# Designing a minibinder against a Neoptera ubiquitin-like protease domain

A methionine, flanked by a histidine and an asparagine in a loop, is the most distinctive residue of this site on a ubiquitin-like protease family profile domain-containing protein from Neoptera. The binder has 64 residues, arranged as an N-terminal loop and two helices. Every structure and binding outcome here comes from prediction, and none from experiment.

Target sequence: MNELPQRPLTETDLLKYVKKWNIRGFRGIFSRDTLPKVIHKNEKGIINLDDSSGQGTHWVAYSKRNKLVKYFDSYGDLRPPIEVEMYLSSNRGVIQYNYKRYQHMNSVNCGHLCLLFLKGEIE

Starting binder: EPDVFPLLSRPFQRRFPEGLRRFRRQVDEAAARGDVERSREVHRDSLRFRARAREEALREVAAQ

Each step makes its swaps in the template, meaning the best design so far, and is judged against it.

## 1. A30->G/A51->G

Binder A30, in helix 1, grazes target I82, and binder A51, in helix 2, grazes target Q55. Given these swaps, the model expects greatly diminished binding. It cannot place the variant reliably. Since the alanines make so little contact, the likelier cause is that flexible glycines destabilize the helices.

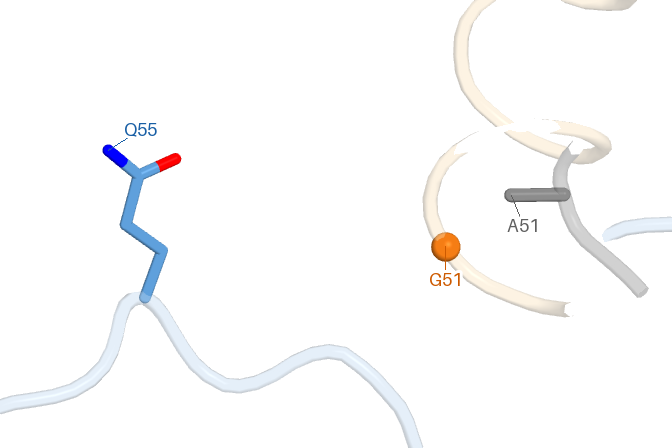
A51->G near target Q55, with the old side chain gray, the new one orange and target residues blue, as in all close-ups. Throughout, dashed lines are the polar contacts of just the one model drawn; the text counts only contacts that most of the models share.

## 2. V27->D/R50->Y

Binder V27, in helix 1, rests against target L78 and R79. Binder R50, in helix 2, lies along target Y75 and forms a salt bridge with D77. With both swaps in place, predicted binding falls sharply. No dependable complex emerges. Putting a carboxylate against a leucine could be responsible, as could removing the charge that pairs with target D77.

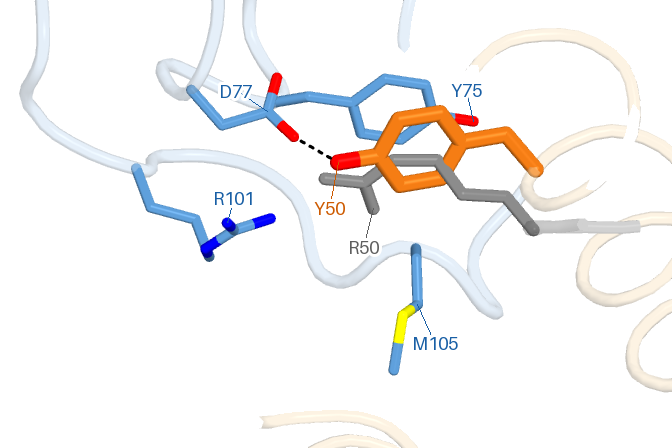
R50->Y with target Y75, D77, R101 and M105.

## 3. E1->D

Binder E1 hydrogen-bonds to target N106 and, through its backbone, to H104. Carrying E1->D, the binder is predicted to attach far less firmly. Its position becomes uncertain. The shorter aspartate may not reach target N106, though that hardly explains so large an effect.

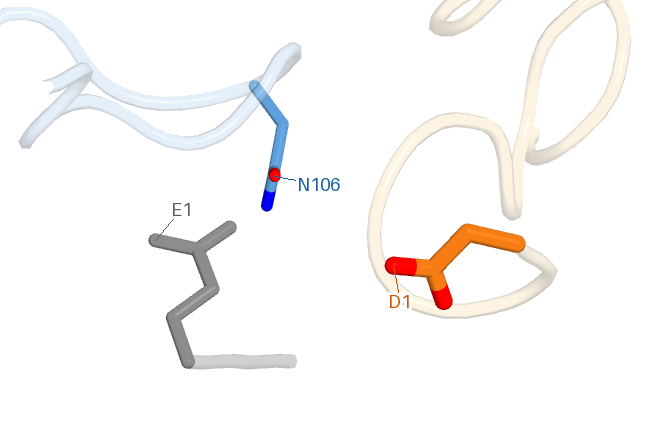
E1->D near target N106, with the variant laid onto the earlier design's pose.

## 4. F12->L/R40->E

Binder F12, in helix 1, touches target M105, while binder R40, in helix 2, forms salt bridges with target D33 and E83. The modeled complex suggests that these swaps greatly loosen binding. The docking is too uncertain to show contacts. Reversing a charge beside acidic residues plausibly turns attraction into repulsion, but the smaller leucine may contribute too.

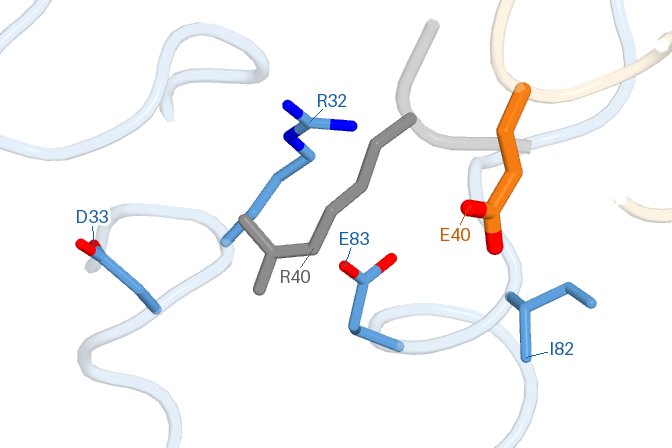
R40->E with target R32, D33, I82 and E83.

## 5. F16->L/A53->I

Binder F16, in helix 1, sits against target M105, which binder A53, in helix 2, only brushes. Once both swaps are in the sequence, predicted affinity is much lower. Both new side chains meet target M105, but the binder's loop suffers: P2 loses its hydrogen bond to target N106, and D3 and V4 lose their contacts with M105. Reshaping the pocket around the methionine may displace this loop.

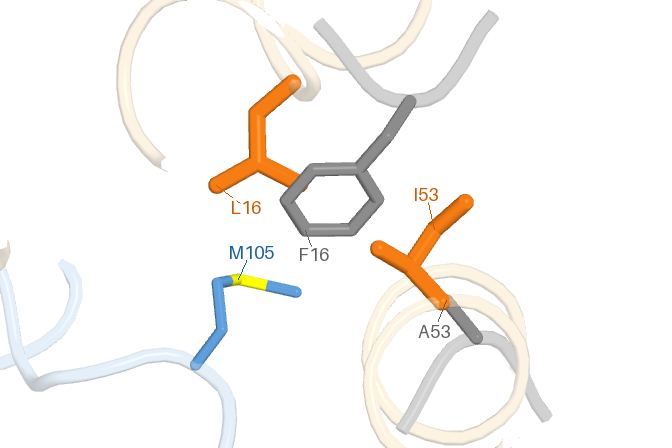
F16->L/A53->I around target M105.

## 6. P2->H

The backbone of binder P2, in the N-terminal loop, hydrogen-bonds to target N106. Against the template, P2->H is computed to bind far more weakly. The model finds no trustworthy arrangement. Histidine could make the same backbone bond, so the loss may be proline's rigidity, which helps hold a loop in shape.

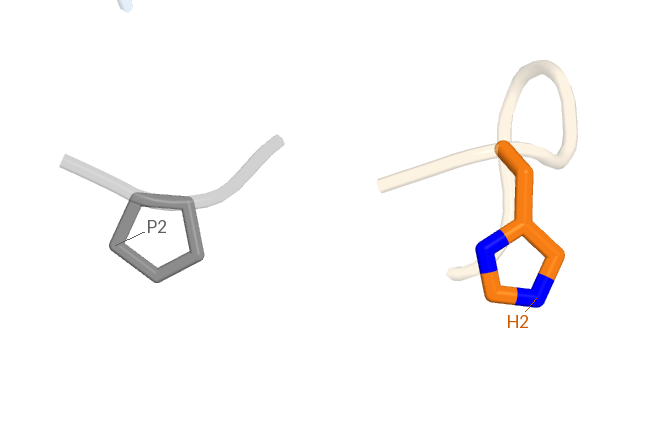
P2->H, with the variant laid onto the earlier design's pose and no target residue close enough to draw.

## 7. P17->L/V36->L

Binder P17, in helix 1, has no lasting contact with the target, and binder V36, in helix 2, touches target I82. Given these swaps, the model expects improved binding, and the variant becomes the template.

Binder L17 also stays clear of the target, and L36 keeps the I82 contact. Binder L8 now meets target M105, while D3, V4 and F12 lose their contacts with it. Leucine favors helices more than proline or valine does, so either swap may steady the fold.

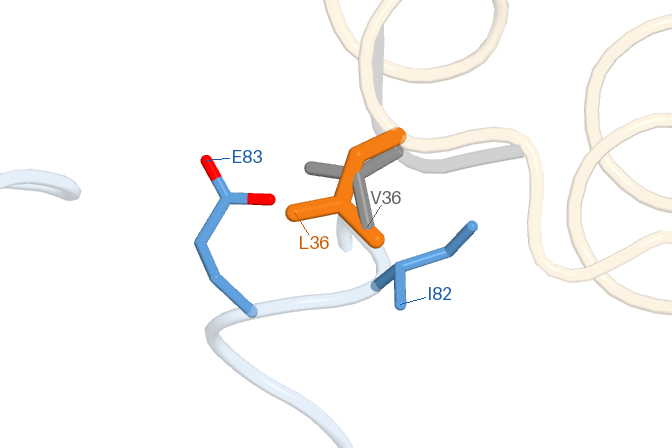
V36->L with target I82 and E83.

## 8. S39->D

Binder S39, in helix 2, touches target I82 and hydrogen-bonds to its backbone. With S39->D in place, predicted binding rises, and the swap is carried forward.

The aspartate keeps both interactions, touches target P81 and adds a salt bridge to R32. Binder L36 gains contact with target E83 and binder L47 with target L49, while binder H43 leaves target P80. The new ion pair probably outweighs any repulsion from nearby target E83.

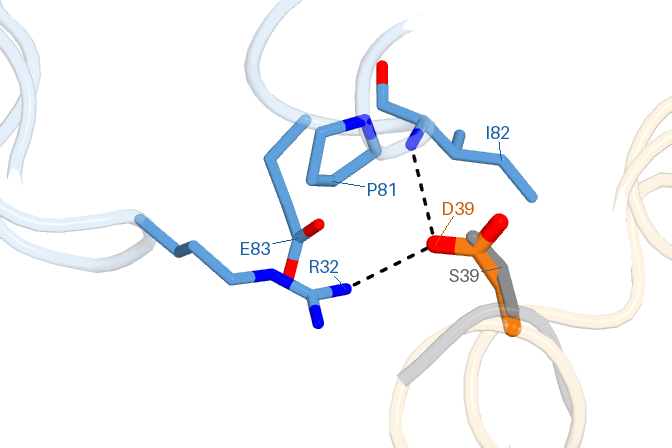
S39->D with target R32, P81, I82 and E83.

## 9. L36->M/D39->E

Binder L36 leans on target I82 and E83, and binder D39 pairs with target R32 while contacting P81 and I82. Carrying these swaps, the binder is expected to attach much less firmly. Binder E39 keeps the hydrogen bond to the target I82 backbone but loses the salt bridge. Binder M36 no longer touches target E83, and binder R24 leaves target L78. Glutamate may be too long for this ion pair, although the methionine could share the blame.

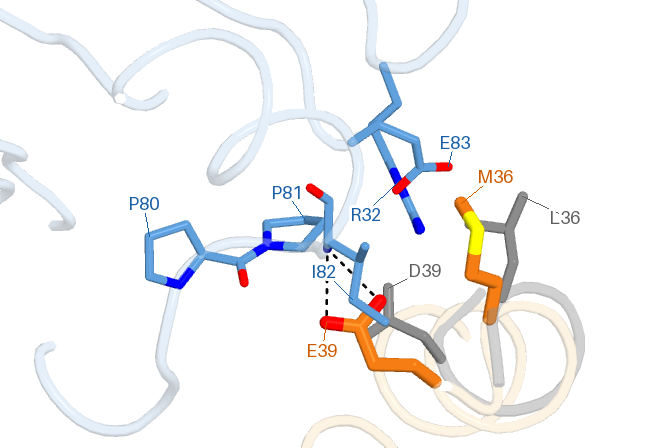
L36->M/D39->E with target R32, P81, I82 and E83.

## 10. P2->I/D3->A

In the binder's loop, P2 makes a backbone hydrogen bond to target N106, and D3 makes one to target H104 while lying against it. The modeled complex suggests that these swaps loosen binding. Neither new residue holds a steady contact, and binder E1 and V4 lose their backbone bonds too. Binder F5 and F16 reach target H104, and binder R40 pairs with target D33, but these gains apparently cannot offset the loop's release.

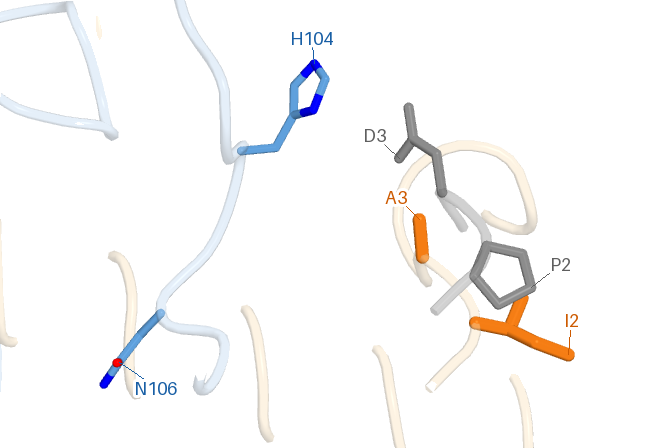
P2->I/D3->A with target H104 and N106.

## 11. F5->G

Binder F5, also in the loop, presses against target M105. Once F5->G is in the sequence, computed affinity is lower. Glycine makes no stable contact, and binder E1 and D3 lose their backbone bonds to target H104, although binder F12 returns to target M105. The phenyl ring likely anchors the loop by covering the greasy methionine.

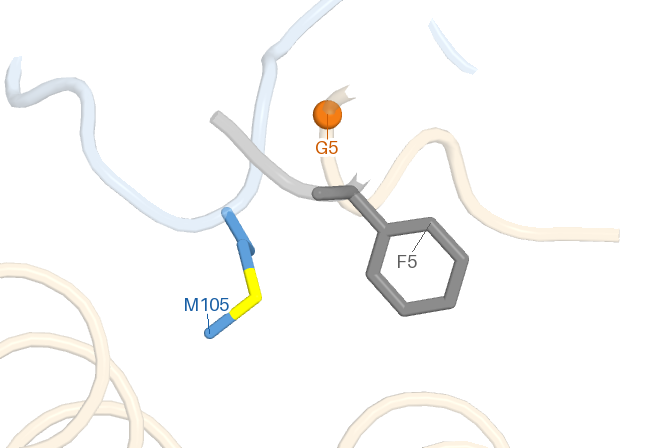
F5->G beside target M105.

## 12. D35->Y/H43->V

Binder D35, in the loop between the helices, skims target I82. Binder H43, in helix 2, sits against target L78 and P81. Versus the template, the variant is predicted to bind far more weakly.

The binder shifts, with Y35 making no steady contact and V43 only grazing target P81. Binder R24 leaves target L78 and Y99, and binder L36 leaves I82. Valine is probably too small for this nonpolar patch, though its effect is not separated from the tyrosine's.

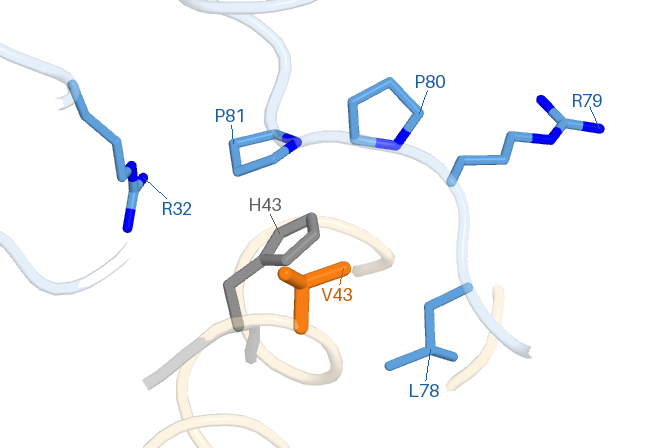
H43->V with target L78, R79, P80 and P81.

## 13. A31->G/R50->K

Binder A31, in helix 1, touches target R79. Binder R50 contacts target Y75 and pairs with D77, close to the like-charged R101. Given these swaps, the model expects essentially unaltered binding, and the template stays.

Binder G31 brushes target R79 and I82, and binder R54 gains contact with M105. Binder K50 preserves both the Y75 contact and the salt bridge, suggesting that either long, positive side chain can serve.

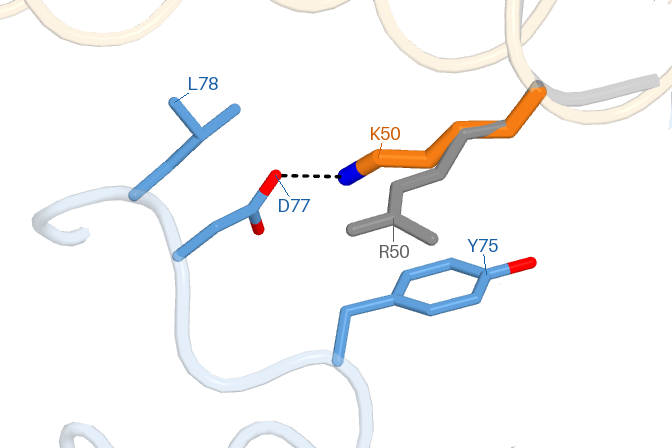
R50->K with target Y75, D77 and L78.

## 14. D3->E

Binder D3 rests on target H104 and bonds to it through the backbone. With D3->E in place, predicted binding stays about level, and the swap is not kept. Glutamate still touches the histidine, but the backbone bonds from binder positions 1 and 3 disappear. Those bonds therefore seem dispensable when the side-chain contact and the rest of the loop hold.

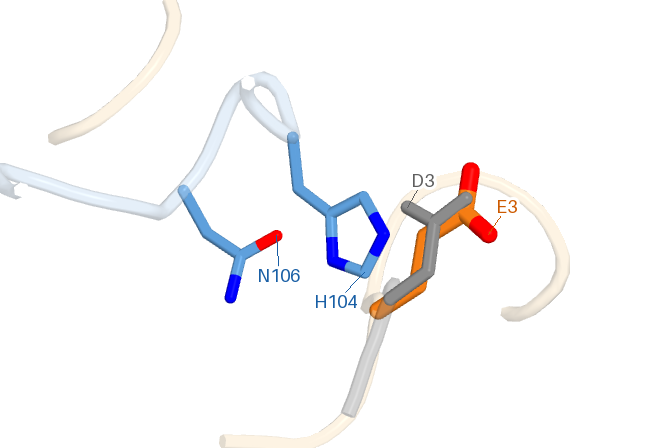
D3->E with target H104 and N106.

## 15. D3->P/R40->I

Binder D3 contacts target H104, and binder R40 now pairs with target E83 while lying against the like-charged R32. Carrying these swaps, the binder is predicted to attach far less firmly. No reliable complex is found. Proline may distort the loop, and isoleucine cannot form the salt bridge. As in step 4, a second swap obscures how much the arginine matters.

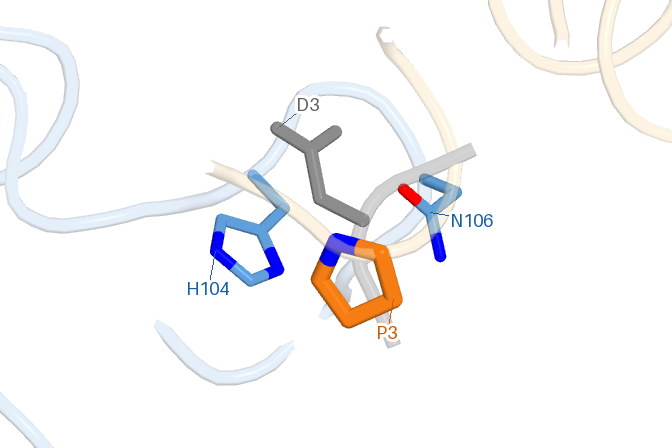
D3->P near target H104 and N106, with the variant laid onto the earlier design's pose.

## 16. V4->Q/L47->H

Binder V4, in the loop, touches target N106 and makes a backbone hydrogen bond to it. Binder L47, in helix 2, nestles among target L49, D50 and H58. Modeling suggests that these swaps greatly loosen binding. The binder's placement is left unresolved. Both swaps make nonpolar side chains polar, which may be especially costly beside target L49.

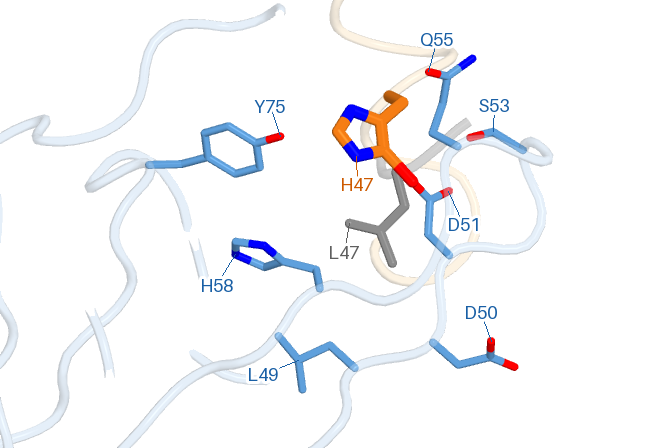
L47->H with target L49, D50, H58 and neighboring residues.

## 17. L8->H/R24->I

Binder L8, in the loop, contacts target M105, and binder R24, in helix 1, stretches across target L78 and Y99. Once these swaps are made, predicted affinity is much lower.

The binder moves, and its H8 only grazes target H104 and N106. Binder I24 meets target D77 and L78 but misses Y99. Binder H43 regains target P80, while binder residues 1 to 3 lose their backbone bonds. Poorer cover for the methionine and shorter reach at position 24 are both plausible causes.

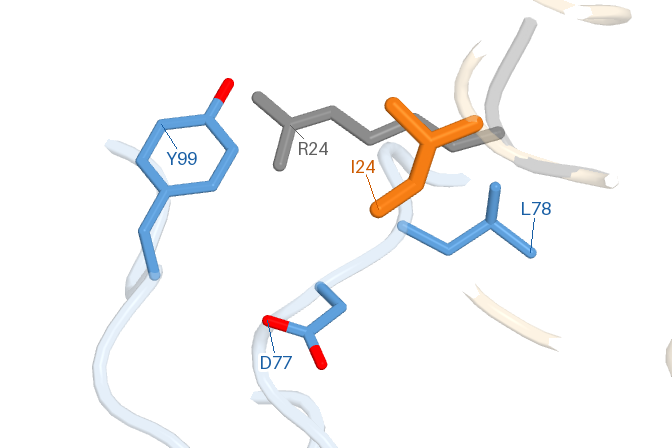
R24->I with target D77, L78 and Y99.

## 18. H43->W/S46->Y

In helix 2, binder H43 lies against target L78 and P81, and binder S46 makes only glancing contact with L78. Against the template, the variant is computed to bind more strongly, and it becomes the new template.

Binder W43 keeps the histidine's partners and extends to target L49. Binder Y46 lies against target Y75, D77 and L78 and hydrogen-bonds to D77, while binder L47 leaves target D50. The larger rings probably fill spare room and bury more nonpolar surface, though neither is tested alone.

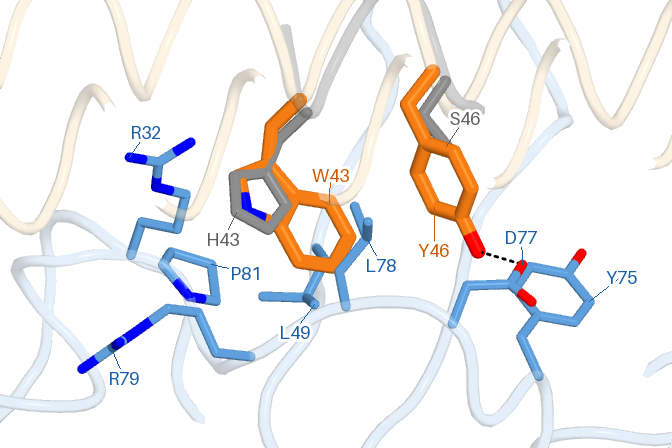
H43->W/S46->Y with target L49, Y75, D77, L78 and P81.

## 19. L20->F

Binder L20, in helix 1, touches target D77. Given L20->F, the model expects diminished binding. Phenylalanine touches the same aspartate and gains no new partner, so the contacts do not explain the decline.

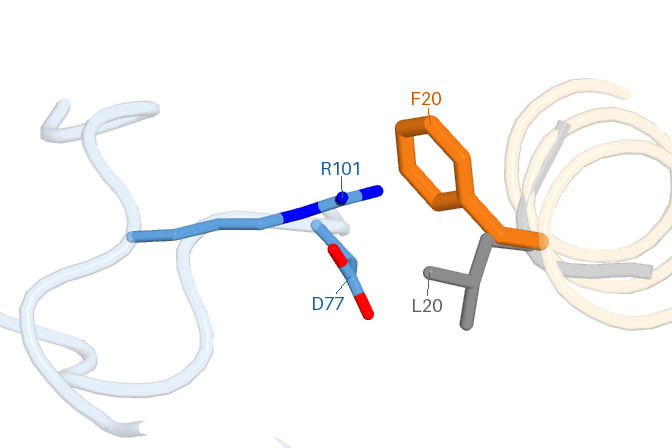
L20->F with target D77 and R101.

## What the predictions favor

The best design is the one from step 18, carrying P17->L/V36->L/S39->D/H43->W/S46->Y. It is predicted to bind far better than the starting binder, with a confidently modeled interface.

Final binder: EPDVFPLLSRPFQRRFLEGLRRFRRQVDEAAARGDLERDREVWRDYLRFRARAREEALREVAAQ

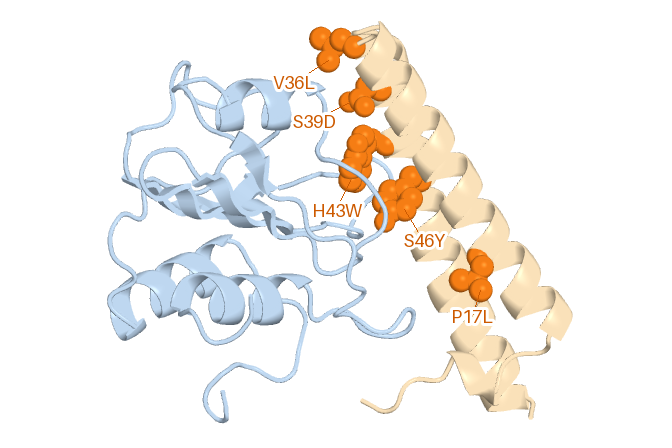
The whole final complex, with the target pale blue, the binder pale orange and side chains that differ from the start as orange spheres.

Along helix 2, the predictions favor large aromatics at binder positions 43 and 46, covering target L49, Y75, L78 and P81, with a tyrosine hydroxyl available to D77. Leucines at binder 36 and 47 meet target I82 and L49, respectively. Complementary charges surround this patch: aspartate at binder 39 for target R32, arginine at 40 for E83, and arginine or lysine at 50 for D77. From helix 1, binder R24 and V27 add cover for target L78.

Around target M105, the predictions favor nonpolar side chains, supplied by binder F5, L8, F16 and A57. They also favor keeping binder E1 and P2 in the loop that runs along target H104 and N106.

The changes to avoid, as single swaps show, are shortening binder E1, putting histidine at 2, stripping the ring from 5 and enlarging L20 to phenylalanine. Paired swaps add less certain warnings against multiple helical glycines, polar residues at nonpolar contacts, a small side chain at 43, a longer acid at 39 and loss of positive charge at 40 or 50.